# Substitutions in a nanobody directed at a Sphingomonadales urease

The surface that this nanobody covers on its target, a urease from Sphingomonadales, is mostly helical and includes a short glycine-rich loop. The effects on binding described here are estimated from computed structures, and neither has been checked by experiment.

Target sequence: MIVTALTLLFAAQAAALGEDYPPCDQEKADQGIQSAMNICAYNDYRKADADLNATWKKAAANAKAIDADADTSQFAELLASQRAWLAYRDAQCELETNRYLGGSIMPLVRANCLESMTEKRTAELNKYLEFPN

Starting nanobody: QVQLQESGGGVVGPGGSLRLACAFSGRTSSRLFIAWFRQTPGEERDFVAAIFWIGGSASYGDFVEGRFTITRDNAKNTVNLQMNFLKPEDTADYYCAALEFIKGRPLTFYWGQGTQVTVSS

Numbering is sequential along each chain and follows no antibody scheme. Initially, binder residues F33, F52 and F101 together cover a largely nonpolar patch that includes target M37, I105, L108 and V109, while binder F37, F47 and L99 meet target Y100. Each variant is made from and compared with the reference, the best design up to that point.

## F52Y+S59L

Predicted binding of the F52Y+S59L variant is weaker than that of the starting design. In the reference CDR2, F52 rests against target G32 and M37, and S59 hydrogen-bonds to target S104 and the backbone of I105. The variant cannot be placed reliably. Burying a tyrosine hydroxyl or losing the serine hydroxyl could each be costly, and neither substitution is kept.

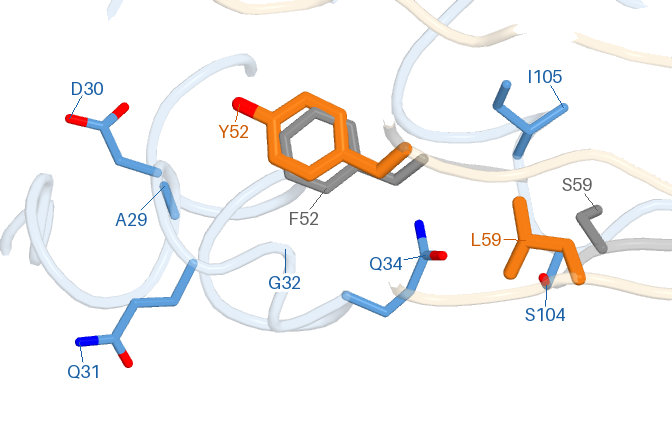
F52Y+S59L is shown near target G32, Q34, S104 and I105, with old side chains in gray, new ones in orange and target residues in blue. These views use one predicted model apiece and draw its polar contacts as dashes; the text goes by what most predictions agree on, which may be fewer bonds.

## S57R+F101M

Judged against the reference, the S57R+F101M variant has a looser predicted hold on the target and is set aside. Binder S57 originally hydrogen-bonds to the backbone of target G32, while F101 in CDR3 lies against target I105, L108, V109 and N112. The variant's position is uncertain, but arginine may crowd CDR2, or flexible methionine may cover the patch less well than a ring.

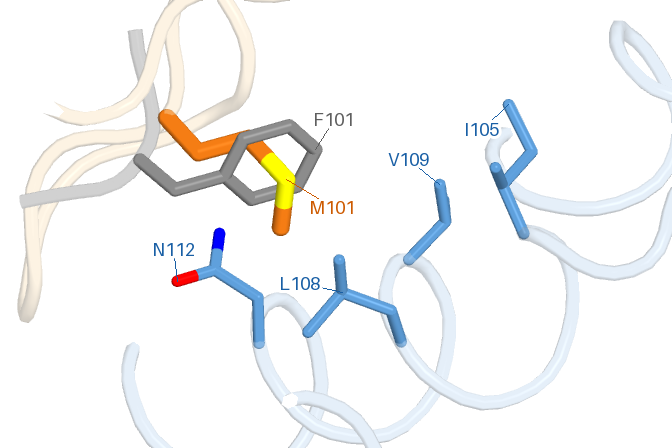
F101M is shown with target I105, L108, V109 and N112.

## G56N+F109H

With G56N+F109H, the modelled interaction benefits greatly, and this variant becomes the reference. Position 56 in CDR2 makes no persistent target contact before or after. In CDR3, F109 only grazes target R99 and Y100, whereas H109 hydrogen-bonds to Y100. Binder L107 also gains packing against target Y100 and V109. Removing the bulky phenylalanine may let the loop settle, although the two substitutions cannot be credited separately.

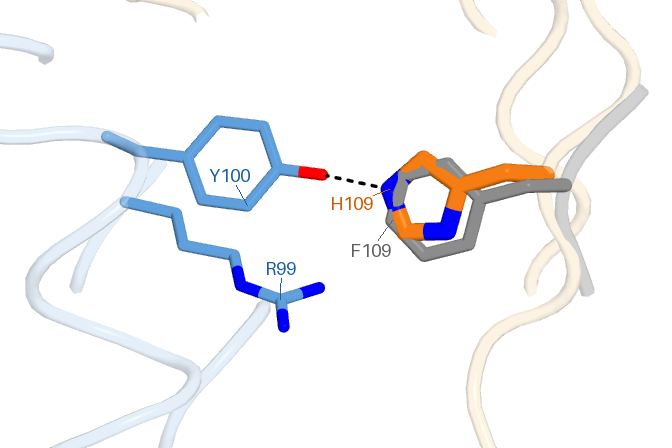
F109H is shown with target R99 and Y100.

## I54R

Given I54R, the nanobody is expected to bind better, and the substitution is carried forward. In CDR2, I54 skims target D30 and R54 skims Q31, while binder S59 loses a hydrogen bond to target S104. These contacts do not explain the gain. A polar residue may simply suit this peripheral position better than isoleucine.

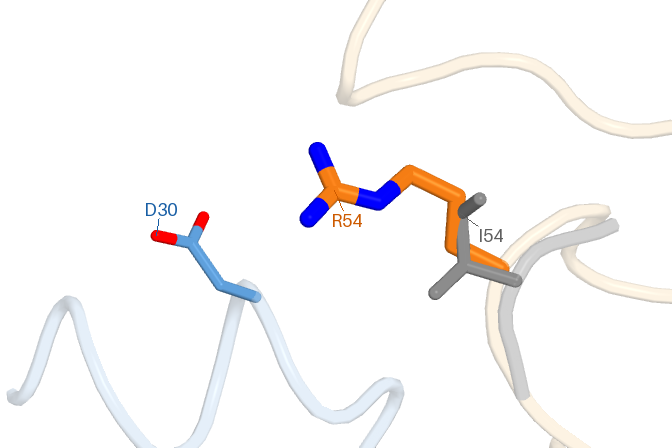
I54R is shown with target D30.

## R105F

The R105F variant is essentially unchanged in predicted binding, so the reference stands. Both residues at this CDR3 position hydrogen-bond to target N112 through their main chain, which probably explains why an aromatic ring can replace a charged group.

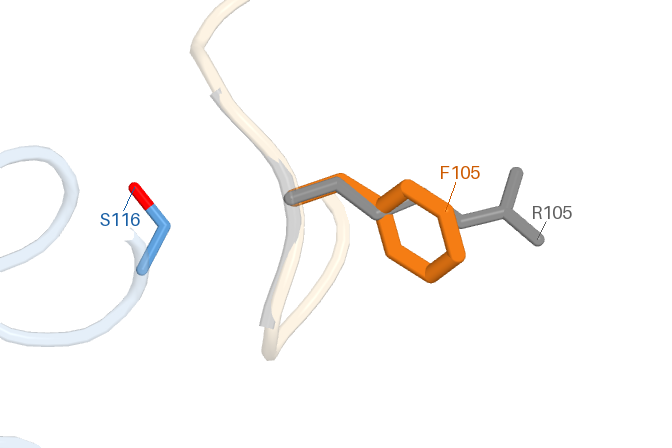
R105F is shown with target S116.

## K103R+R105K

For K103R+R105K, computed binding is on par with that of the reference, and the pair is not adopted. Binder R103 reproduces the packing and salt bridge of K103 with target D44, and binder K105 keeps the backbone bond to target N112. Both exchanges preserve positive charge, and D44 appears to accept either basic partner.

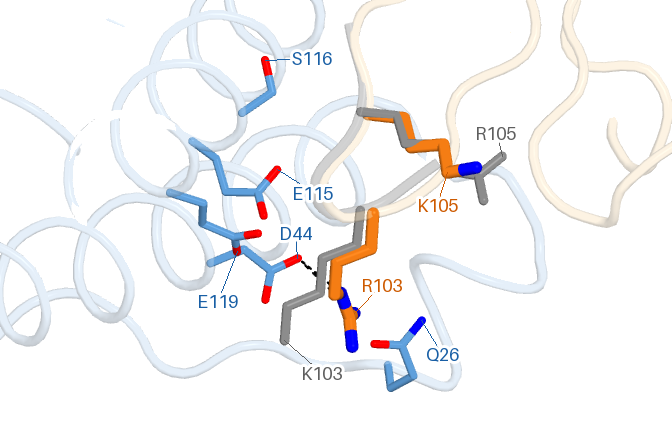
K103R+R105K is shown with target Q26, D44, E115, S116 and E119.

## R105M

The R105M variant's modelled hold on the target is neither firmer nor looser than that of the reference, and R105 stays. Methionine also maintains the main-chain hydrogen bond to target N112, supporting the inference that the side chain here matters little.

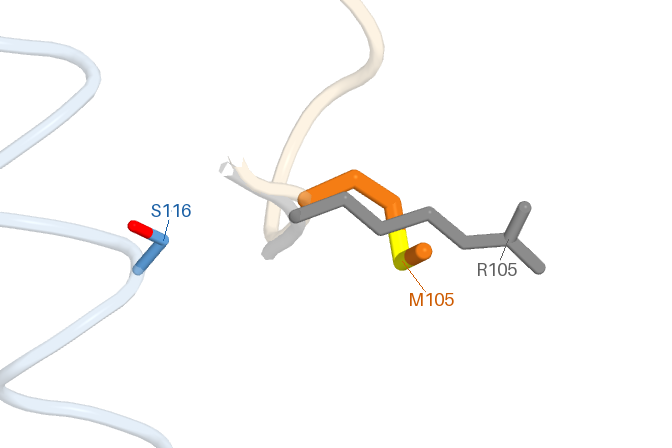
R105M is shown with target S116.

## S59N+H109V

With S59N+H109V, the predicted interaction benefits, and both substitutions enter the reference. Binder S59 touches target I105 and hydrogen-bonds to the backbones of S104 and I105. The longer N59 keeps the bond to I105 and lies along target G103, S104 and I105. Binder V109 gives up the histidine's hydrogen bond and only brushes target Y100, so that bond appears dispensable. Broader coverage of the target loop may account for the gain, but a contribution from valine cannot be excluded.

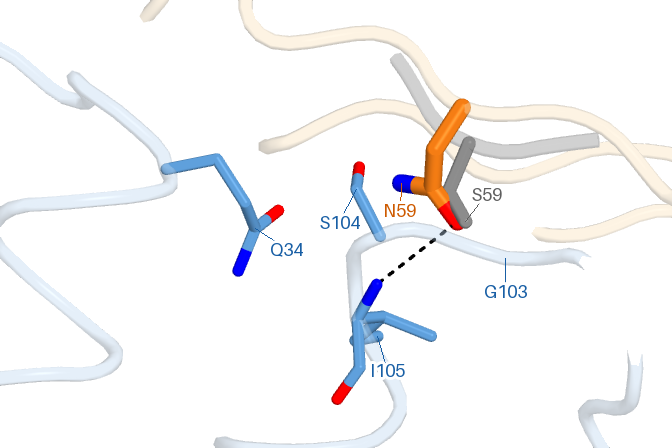
S59N is shown with target Q34, G103, S104 and I105.

## N59Y+L107I

A nanobody carrying N59Y+L107I is expected to bind far worse, and the reference is retained. Before substitution, binder N59 follows the target loop and binder L107 sits against target Y100 and V109. No dependable arrangement emerges afterward. Tyrosine may be too large beside the loop, or the branch near isoleucine's backbone may disturb CDR3 packing.

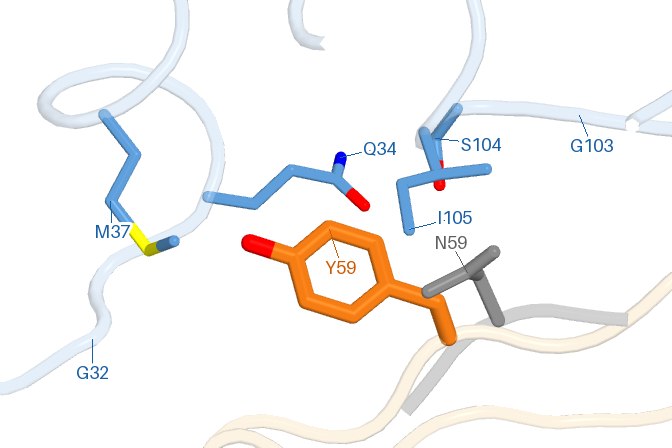
N59Y is shown with target Q34, M37, G103, S104 and I105.

## S57P+L107V

The S57P+L107V variant is severely impaired in computed binding and is dropped. In the reference, binder S57 hydrogen-bonds to target Q34, and binder L107 spans target Y100 and V109. The new contacts cannot be assigned with confidence. Proline removes the hydroxyl and constrains the backbone, while valine has a shorter reach than leucine. Both variants altering L107 fare badly, which suggests that leucine matters, although neither isolates it.

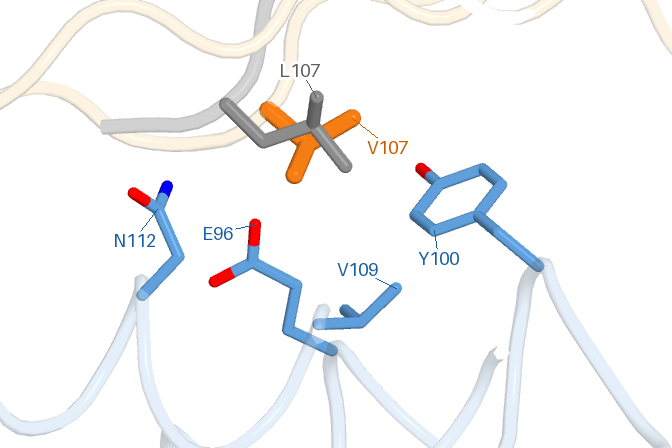
L107V is shown with target E96, Y100, V109 and N112.

## F52W+P106H

Modelled binding of F52W+P106H is weaker than that of the reference, which remains in place. Binder W52 contacts target G32 and M37 as F52 does. Binder P106 lightly touches target N112 and S116, whereas H106 rests on S116 and hydrogen-bonds to it. The contacts thus leave the loss unexplained, although the larger indole may fit awkwardly, or CDR3 may need the rigidity of proline.

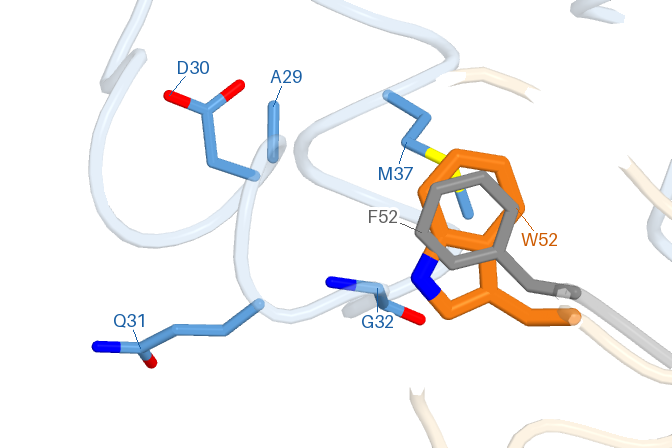
F52W is shown with target D30, Q31, G32 and M37.

## F33M+G55F

Relative to the reference, F33M+G55F has a much looser predicted hold and is not kept. F33 in CDR1 contacts target Q34, M37, I105 and L108, of which M33 retains only I105. Binder G55 scarcely reaches target Q31, while F55 lies against D30, Q31 and G32.

Neighboring contacts also shift. Binder F52 trades target G32 for L108, and binder N59 gains a hydrogen bond to target Q34 but leaves G103 and S104. Added contact at the rim apparently cannot make up for disrupted packing at the center.

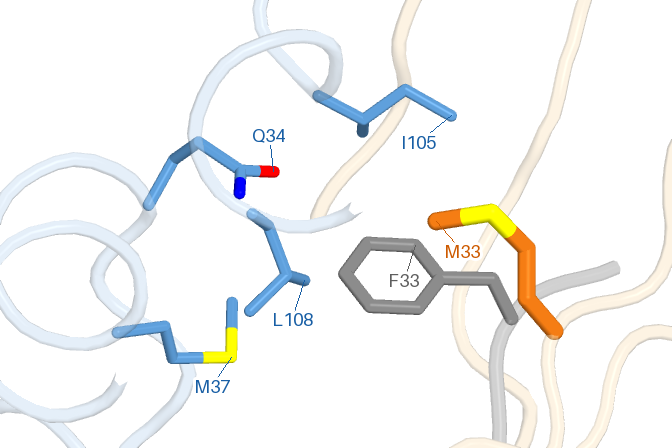
F33M is shown with target Q34, M37, I105 and L108.

## F33R

With F33R, the computed interaction suffers greatly, so F33 is retained. The variant has no trustworthy bound position. Arginine would bring a charge to where the phenyl ring meets target M37, I105 and L108, probably at a high cost in lost hydration. This single substitution supports a need for a broad nonpolar side chain here.

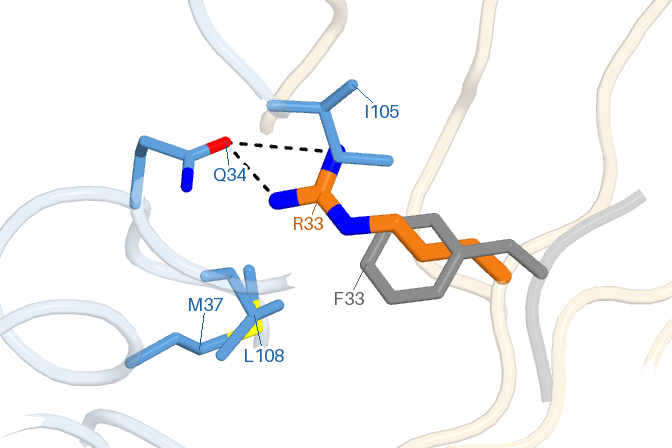
F33R is shown with target Q34, M37, I105 and L108.

## L99V

Given L99V, the nanobody is predicted to bind far worse, and leucine stays. L99 in CDR3 presses against target Y100, which the shorter valine hardly reaches. Binder L107 also loses its contact with Y100, suggesting that the side chains around this tyrosine depend on one another for their fit.

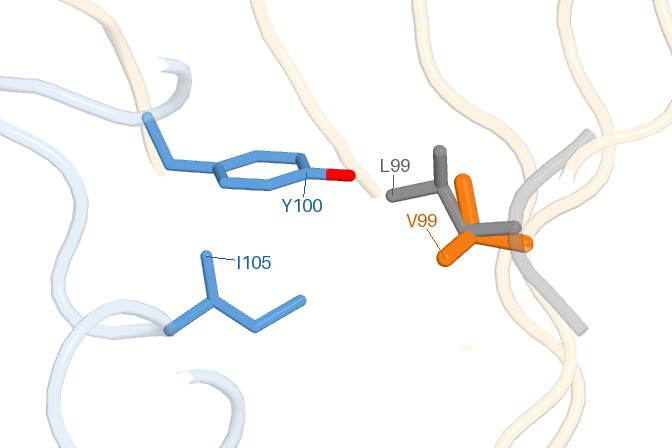
L99V is shown with target Y100 and I105.

## R54S+I102V

The R54S+I102V variant is about unchanged in expected binding and is not adopted. Binder R54 makes only glancing contact with target Q31, as S54 does with D30 and Q31. Binder residue 102 remains at the fringe of target N112. The result suggests that the earlier gain at position 54 owes more to removing isoleucine than to adding positive charge.

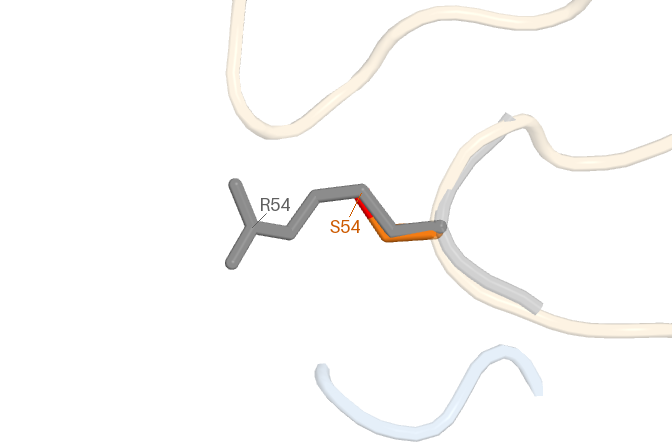
R54S is shown with no target residue near enough to be drawn.

## G104S

For G104S, predicted binding is level with that of the reference, which is kept. Binder G104 hydrogen-bonds to target E115 through its backbone, whereas the serine bonds to both E115 and E119. Binder R31 also gains a salt bridge with target D30. These polar contacts bring no evident advantage, perhaps because they replace similar interactions with water.

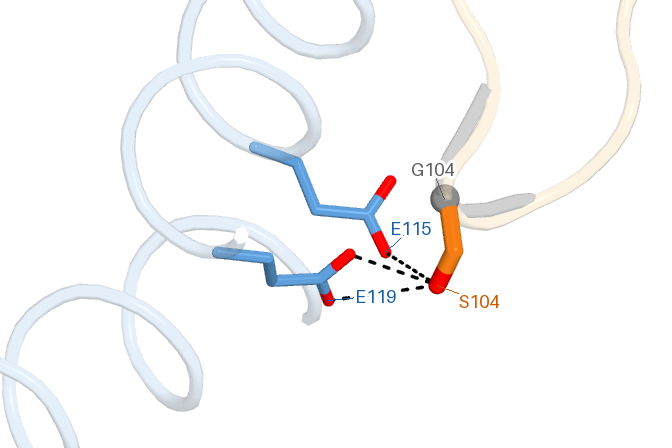
G104S is shown with target E115 and E119.

## The final design and the target's preferences

The best design overall is the reference established by S59N+H109V. It differs from the start by I54R+G56N+S59N+F109V, has a confidently modelled interface and is predicted to bind far better than the starting nanobody.

Final nanobody: QVQLQESGGGVVGPGGSLRLACAFSGRTSSRLFIAWFRQTPGEERDFVAAIFWRGNSANYGDFVEGRFTITRDNAKNTVNLQMNFLKPEDTADYYCAALEFIKGRPLTVYWGQGTQVTVSS

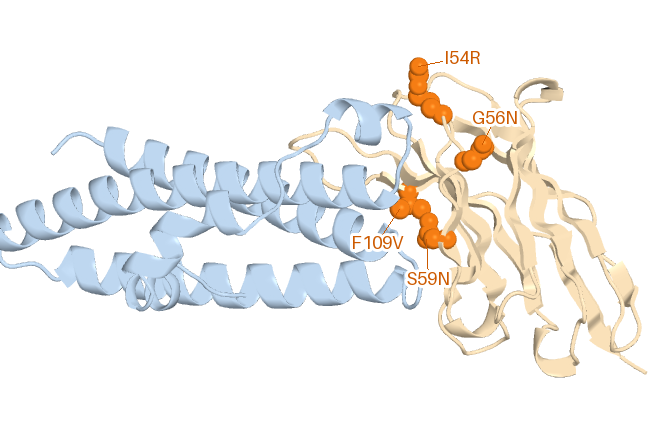
The whole final complex is shown with the target in pale blue, the binder in pale orange and side chains that differ from the start as orange spheres.

The predictions favor close nonpolar packing on two adjoining parts of the target. The patch around target M37, I105 and L108 takes aromatic rings, supplied by binder F33, F52 and F101. Target Y100 is met by framework F37 and F47, which are not varied here, and by the CDR3 leucines L99 and L107. The evidence is most direct for F33 and L99, since F52, F101 and L107 change only in paired substitutions.

Around this core, the favored binder has compact polar residues, with S57 bonding to target Q34 and N59 following the glycine-rich loop. A basic residue at binder position 103 pairs with target D44, and the backbone at binder positions 104 and 105 bonds to target E115 and N112. The models also prefer a polar residue at binder position 54 and, less certainly, one smaller than phenylalanine at 109, while 105 accepts varied side chains.

The predictions argue against placing a charge at binder position 33 or shortening L99 and, more tentatively, against bulky residues at 59 or replacement of F52, S57, F101 and L107. They favor preserving the central packing over adding contacts at the rim.